Client: What surface does my nanobody cover on the FeS cluster biogenesis domain-containing protein from Domibacillus?

The target sequence is MKIELTLSARQQLLGWPVTESQVPRIDANLSGGCSLSVHFSLVLDEPRRNDTVIDCGDGVSLYIDRFTDRYMEEETVVDYTDEDGFIFKNSFGSSCTV

The starting nanobody is EVQLLESGGGEVQPGGSLRLSCAASGFAVSHTGMSWYRQAPGKQREWVSVINASGSTYYAESVKGRFTISRDNAKNTLYLQMSSLRAEDTAVYYCTSPLPKPSNPGVIEQYWGQGTLVTVKP

In silico complex, binder last:
Amino acid sequence: MKIELTLSARQQLLGWPVTESQVPRIDANLSGGCSLSVHFSLVLDEPRRNDTVIDCGDGVSLYIDRFTDRYMEEETVVDYTDEDGFIFKNSFGSSCTV
Amino acid sequence: EVQLLESGGGEVQPGGSLRLSCAASGFAVSHTGMSWYRQAPGKQREWVSVINASGSTYYAESVKGRFTISRDNAKNTLYLQMSSLRAEDTAVYYCTSPLPKPSNPGVIEQYWGQGTLVTVKP
């Protein structure tokens, strides 16, 4: 799995109130009955026992659990805009808005 | 109730210096990152610098070596020391901080000050 941060996403995450007990986490939220839709978001939450920690460089690390890892694209771009917040895109520019 | 109040802007000659302040209330500046942004007329808002909760500092390439971000935890105040100012530094400067939303602390909200104008006279 590869996660790429745009400059704007990195700039936002550098300011987040990260502590030992509160880390930047990508969560997957499932919706829909028979037809599954997956929506990703960035939140501040506790680290979990079996997290994968992705070092994005320059003081930014992102935490994901096995559930989120299962549903994320192998290559994901995380962007940020003032209008939409954090945006998750695959390599073809498709996005899930939080 | 979160408030951010910038001050210290003004008119300065090229090559001059200014120190901007951002007085914070409703949270401790030491518990989160705090950033400076700027917006020149007709341009997009541009990130300038951040000091994170651990005290690490990062700068936009355009200001690196000329600007210094710092904070005073006792005064609950963020600073931006600007030196070697250039005409292109003319902008409204905003301080900002990401803070947990009270009703849902996992969600981070971005709080902004009203801005302070810096004019570098040609």

Consultant: It covers a target helix bearing Gln11, Gln12, Leu14 and Gly15, the following loop at Trp16 and Pro17, and a strand at Leu44, and it also reaches Asp82. Numbering is sequential along each chain, with no antibody scheme. The structures and binding effects are computed rather than measured, so they may be mistaken.

Client: The first candidate is p.Pro98His in CDR3, where the proline rests against target Gly15 and Trp16. Does it improve binding over the start?

Consultant: Yes, predicted binding improves greatly, making this the running best. His98 keeps both contacts and adds packing and a hydrogen bond with target Gln12, which also bonds to binder Gln110. The longer reach to Gln12 probably helps.

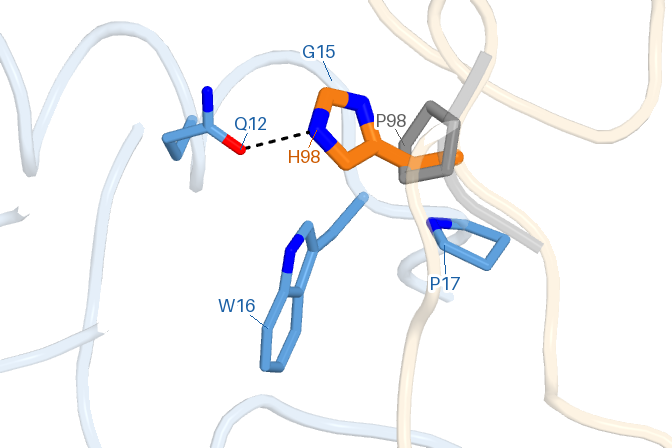
The p.Pro98His site, with the old side chain gray, the new one orange, and target Gln12, Gly15, Trp16 and Pro17 blue. Here and below, any dashes link polar atoms that lie close in one sampled model; some don't hold up in repeat predictions, and the text doesn't count them.

Client: In CDR1, Gly33 forms a backbone-to-backbone hydrogen bond with target Gly15. Does p.Gly33Ser strengthen or weaken the complex?

Consultant: It weakens the predicted complex severely, and no reliable binding arrangement emerges. The two backbones probably lie too close to admit a side chain.

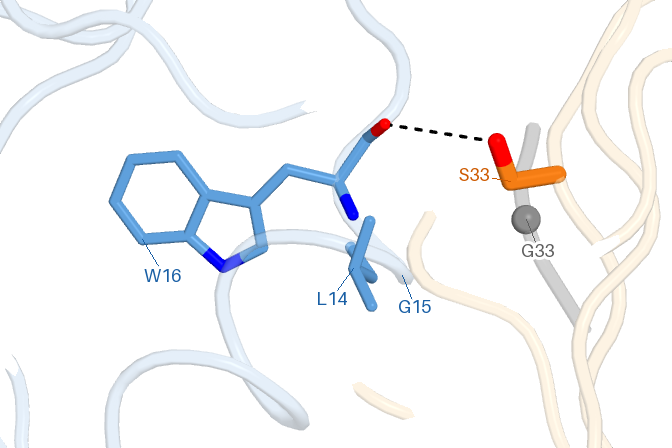
The p.Gly33Ser site beside target Leu14, Gly15 and Trp16.

Client: In CDR3, Gly106 bonds to the backbone of target Leu44, while Ile108 nestles against target Trp16, Pro17 and Leu44. Give me a call on p.Gly106Met/p.Ile108Trp: keep, cut, or indifferent?

Consultant: Cut; expected binding worsens sharply. The binder cannot be placed with confidence. Tryptophan may overfill the space isoleucine occupies, though the pair does not isolate that effect.

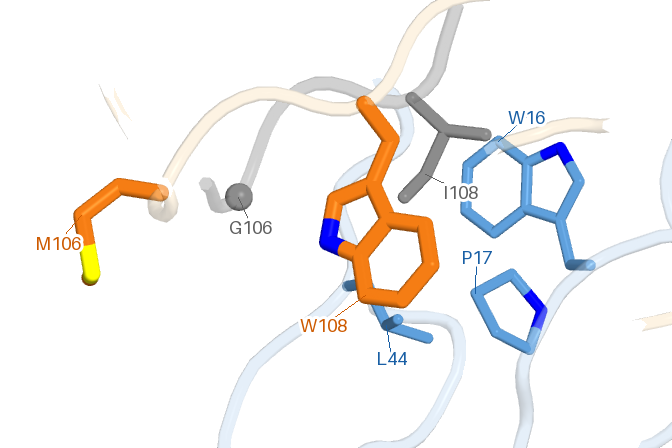
The p.Gly106Met/p.Ile108Trp variant laid onto the earlier design's pose, with target Trp16, Pro17 and Leu44.

Client: In CDR2, Ala53 only grazes target Trp16, Pro17 and Val18, and binder Gly106 has just its backbone bond. How does p.Ala53Leu/p.Gly106Phe fare against the running best?

Consultant: It is predicted to fare better, and both substitutions carry forward. Leu53 presses on target Pro17, while Phe106 keeps the backbone bond and lies against target Val43 and Asp45. Burying more surface may help, but neither substitution can take the credit alone.

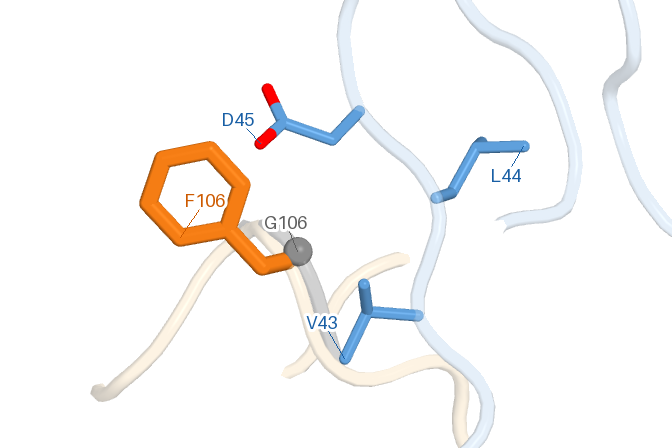
The p.Gly106Phe site with target Val43, Leu44 and Asp45.

Client: With that phenylalanine against target Val43 and Asp45, what is your verdict on p.Phe106Met: a help, a hindrance, or neither?

Consultant: Neither, by the prediction, so Phe106 stays. Methionine touches the same residues and keeps the backbone bond to target Leu44, suggesting that an aromatic ring is unnecessary here.

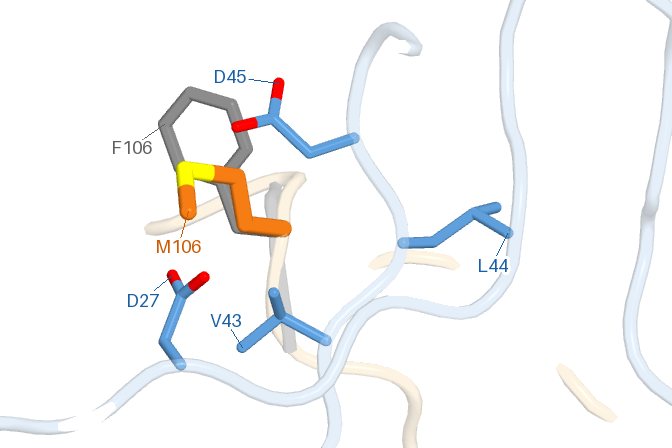
The p.Phe106Met site with target Asp27, Val43, Leu44 and Asp45.

Client: Binder Leu53 touches target Pro17, and Phe106 covers the target strand. Does p.Leu53Ile/p.Phe106Gly improve binding over the running best?

Consultant: No, computed binding is on a par, and neither is adopted. Ile53 still meets Pro17. Gly106 gives up the side-chain packing but holds the backbone bond, and binder Thr32 gains a hydrogen bond to the backbone of target Gly15. The lost packing may be minor, or offset elsewhere.

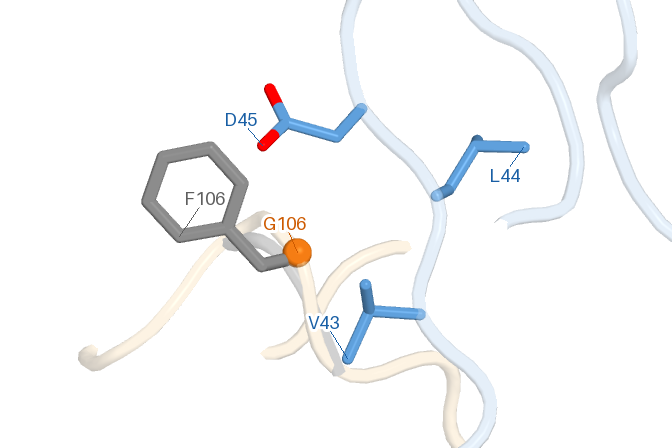
The p.Phe106Gly site beside target Val43, Leu44 and Asp45.

Client: Binder Ile108 sits among target Trp16, Pro17 and Leu44. Does p.Ile108Glu strengthen or weaken the complex?

Consultant: It is predicted to weaken it greatly. There is no dependable structure to read contacts from, but a carboxylate in this nonpolar patch would probably shed water without finding a compensating partner.

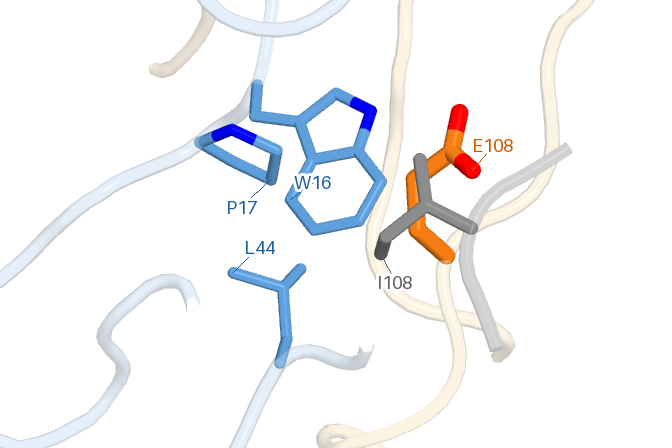
The p.Ile108Glu site with target Trp16, Pro17 and Leu44.

Client: In CDR3, Pro105 only brushes target Leu44, while Ile108 occupies that nonpolar patch. Your call on p.Pro105Gly/p.Ile108Val: keep, cut, or indifferent?

Consultant: Indifferent; modelled binding is flat, and the running best stands. Gly105 remains at the fringe, and Val108 loses target Pro17 but holds Trp16 and Leu44. A slightly smaller branched hydrophobe seems sufficient.

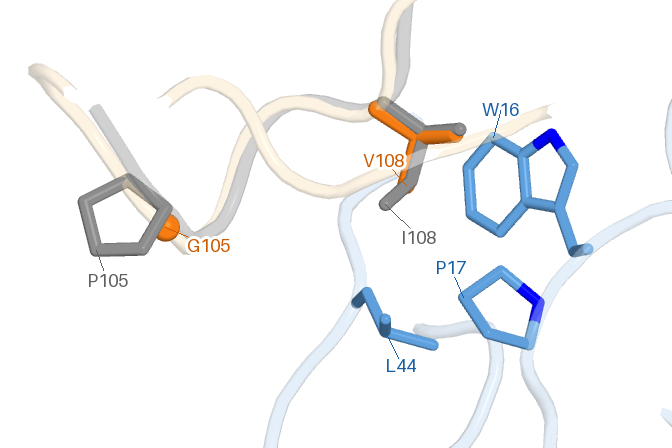
The p.Pro105Gly/p.Ile108Val sites with target Trp16, Pro17 and Leu44.

Client: In CDR2, Asn52 scarcely reaches target Leu14. Binder His98 bonds to target Gln12 and touches Gly15 and Trp16. How does p.Asn52Thr/p.His98Met fare?

Consultant: About equally in the prediction, so the pair is set aside. Thr52 settles against Leu14, and Met98 contacts all three of histidine's partners without the hydrogen bond. Binder Thr32 again bonds to target Gly15. These contacts may make up for the lost bond, or that bond may matter little.

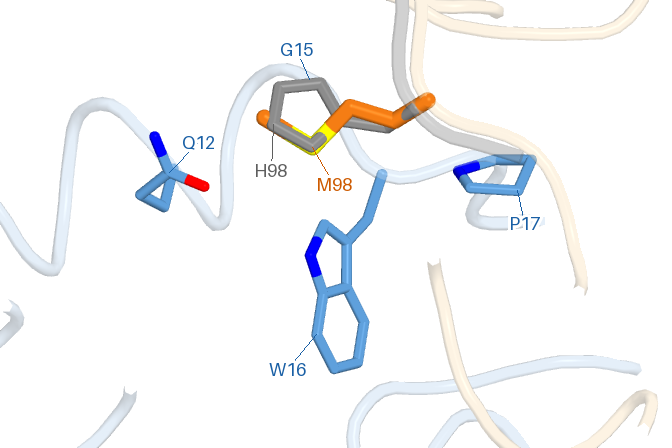
The p.His98Met site with target Gln12, Gly15, Trp16 and Pro17.

Client: In CDR1, Thr32 leans on target Pro17, and Gly33 bonds to target Gly15. Is p.Thr32Leu/p.Gly33Arg a help, a hindrance, or neither?

Consultant: A major hindrance to predicted binding, with no trustworthy placement of the binder. Given the serine result, crowding at position 33 is a likely cause, although Leu32 could contribute.

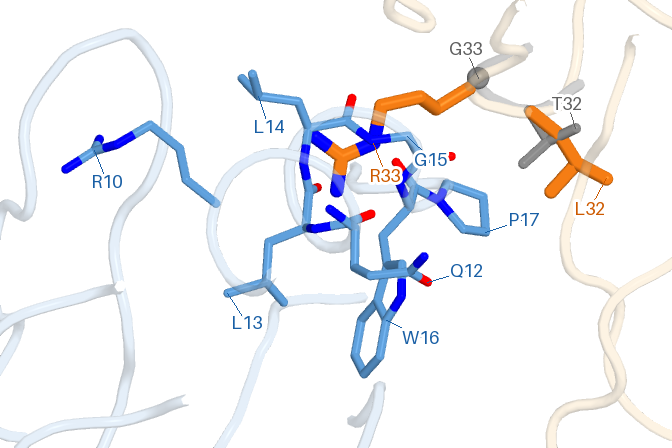
The p.Thr32Leu/p.Gly33Arg variant laid onto the earlier design's pose, with target residues including Leu14, Gly15, Trp16 and Pro17.

Client: Binder Asn52 still only skims target Leu14, and binder Phe106 lies over target Val43 and Asp45. Does p.Asn52Thr/p.Phe106Arg improve on the running best?

Consultant: Yes, predicted binding improves, and this becomes the running best. Thr52 packs against Leu14, and binder Thr32 bonds to the backbone of target Gly15. Arg106 keeps the strand packing and backbone bond, adding salt bridges to target Asp27 and Asp45, though it approaches the like charge of target Arg48. Arginine suits those acidic neighbours and threonine's methyl group suits leucine, but the gain belongs to the pair.

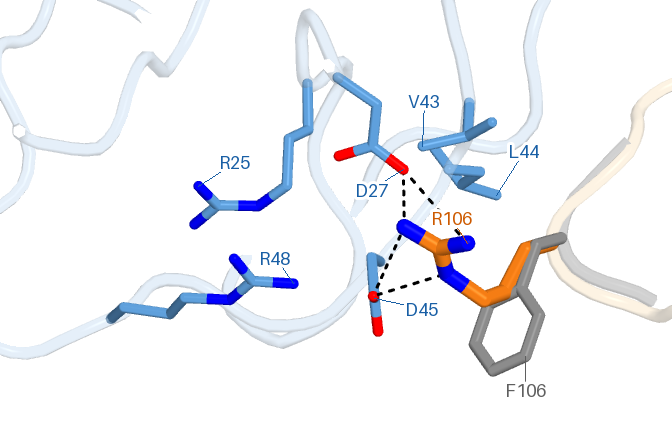
The p.Phe106Arg site with target Arg25, Asp27, Val43, Leu44, Asp45 and Arg48.

Client: Binder His98 bonds to target Gln12, and binder Arg106 bridges those two aspartates. Does p.His98Tyr/p.Arg106Met strengthen or weaken the complex?

Consultant: It does neither, as modelled, so nothing carries forward. Tyr98 lies against target Gln12, Gly15 and Trp16, and Met106 retains the strand packing and backbone bond. Histidine's hydrogen bond and both salt bridges disappear, which suggests that packing can do much of the work.

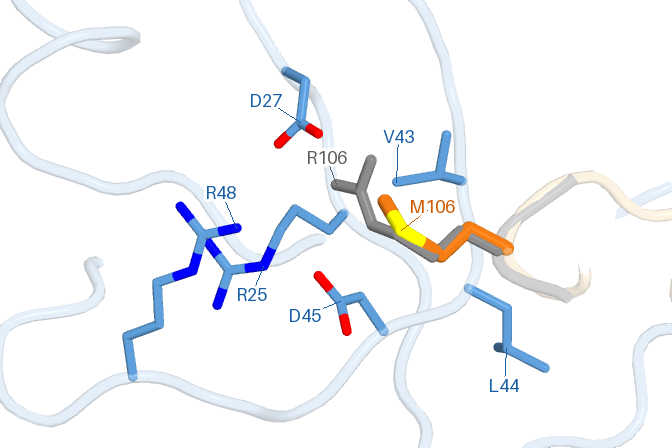
The p.Arg106Met site with target Arg25, Asp27, Val43, Leu44, Asp45 and Arg48.

Client: Next is p.Arg106Thr/p.Ile108Val, replacing the salt-bridging arginine and the isoleucine on target Trp16, Pro17 and Leu44. Keep, cut, or indifferent?

Consultant: Indifferent; expected binding is level, and the running best is unchanged. Thr106 keeps the strand contacts without salt bridges. Val108 loses Pro17, which binder Pro100 now touches, perhaps compensating. Again, the charge at 106 looks dispensable.

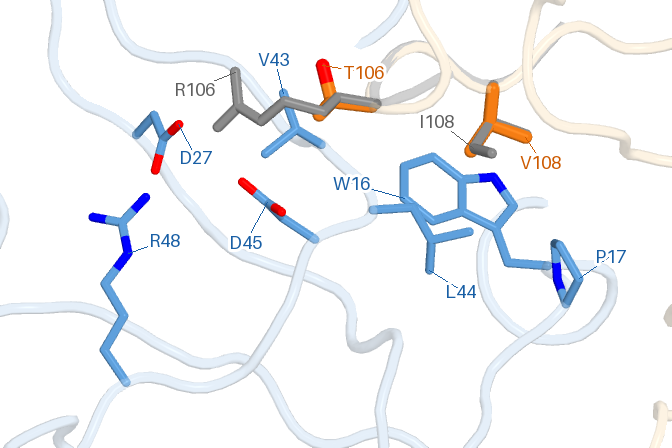
The p.Arg106Thr/p.Ile108Val sites with target residues including Trp16, Pro17, Asp27, Leu44 and Asp45.

Client: Returning to binder Gly33 and its backbone bond with target Gly15, how does p.Gly33Ala fare against the running best?

Consultant: It fares far worse in the prediction. Ala33 touches Gly15, but the backbone bond is gone. Binder Thr32 loses target Gly15 and Pro17, and binder Thr52 loses target Leu14. A new bond from binder His98 to the Gly15 backbone does not rescue it. A single methyl group seems enough to wedge the surfaces apart.

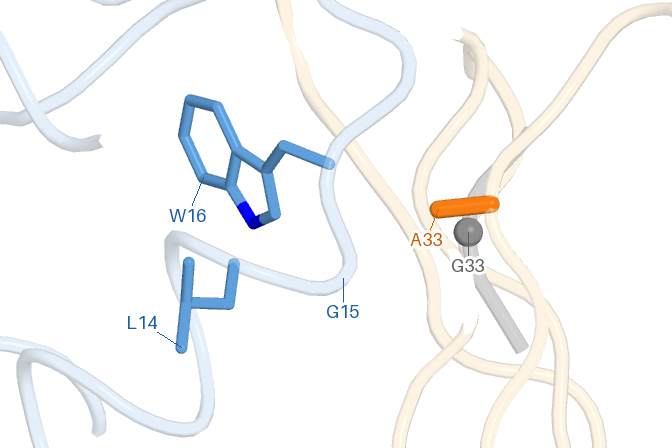
The p.Gly33Ala site beside target Leu14, Gly15 and Trp16.

Client: In CDR2, Tyr58 contacts target Leu14 and Asp58, while binder Arg106 pairs with target Asp27 and Asp45. Is p.Tyr58Phe/p.Arg106His a help, a hindrance, or neither?

Consultant: Neither, really, for computed binding, so it is not adopted. Phe58 keeps both contacts, suggesting the hydroxyl adds little. His106 loses the salt bridges and target Val43, but still touches Asp45 and makes a second hydrogen bond to the backbone of target Leu44.

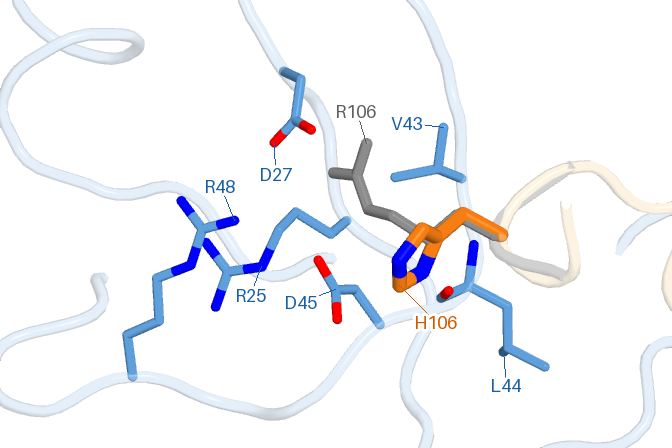
The p.Arg106His site with target Arg25, Asp27, Val43, Leu44, Asp45 and Arg48.

Client: Does p.Tyr58Trp, enlarging the binder ring against target Leu14 and Asp58, strengthen or weaken the complex?

Consultant: It is predicted to do neither, and tyrosine stays. Tryptophan meets the same two residues, so the site appears to accept aromatic rings of different sizes.

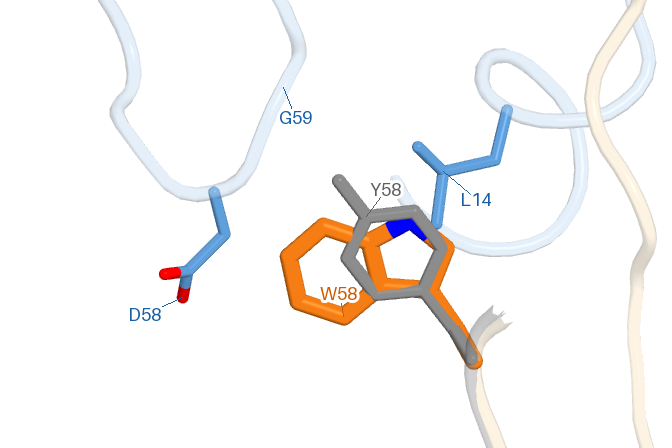
The p.Tyr58Trp site with target Leu14, Asp58 and Gly59.

Client: Which candidate ranks highest overall?

Consultant: The one carrying p.Asn52Thr/p.Ala53Leu/p.Pro98His/p.Gly106Arg relative to the start. Its predicted binding is far better than the starting nanobody's, and its interface is modelled with confidence.

Its sequence is EVQLLESGGGEVQPGGSLRLSCAASGFAVSHTGMSWYRQAPGKQREWVSVITLSGSTYYAESVKGRFTISRDNAKNTLYLQMSSLRAEDTAVYYCTSHLPKPSNPRVIEQYWGQGTLVTVKP

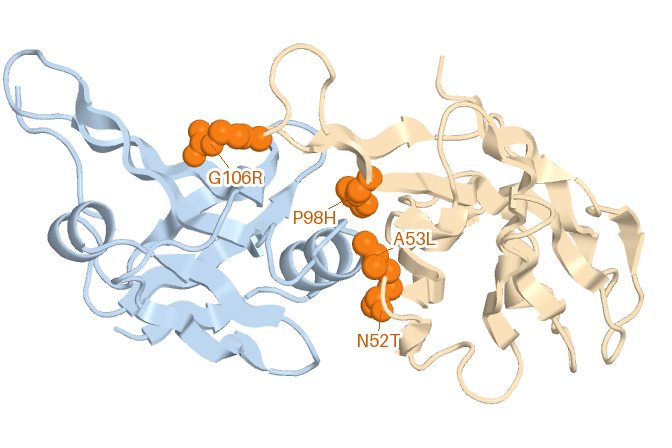
The whole final complex, with the target pale blue, the binder pale orange, and side chains that differ from the start as orange spheres.

Client: What does this target want from a binder?

Consultant: The predictions favor a close fit around the end of the target's helix and the adjoining loop. That means glycine at binder position 33, for the backbone bond to target Gly15, and a branched hydrophobe, isoleucine or valine, at 108 against target Trp16 and Leu44. Position 98 does best with a side chain that reaches target Gln12. Histidine gives the one large gain traceable to a single substitution, and methionine and tyrosine hold level in paired substitutions.

Around that core, the favored design places Thr52 and an aromatic residue at 58 on target Leu14, and Thr32 and Leu53 on target Pro17. Position 106 is permissive: its backbone bond to target Leu44 persists with many side chains, and arginine's salt bridges appear optional. Binder Tyr37, Arg45, Trp47 and Val50 contact target Gln12, Asp82, Gln11 and Leu14 respectively, but no candidate tests them.

The predictions argue against any side chain at 33, proline at 98, and a negative charge at 108, and, less certainly, against a bulky ring at 108.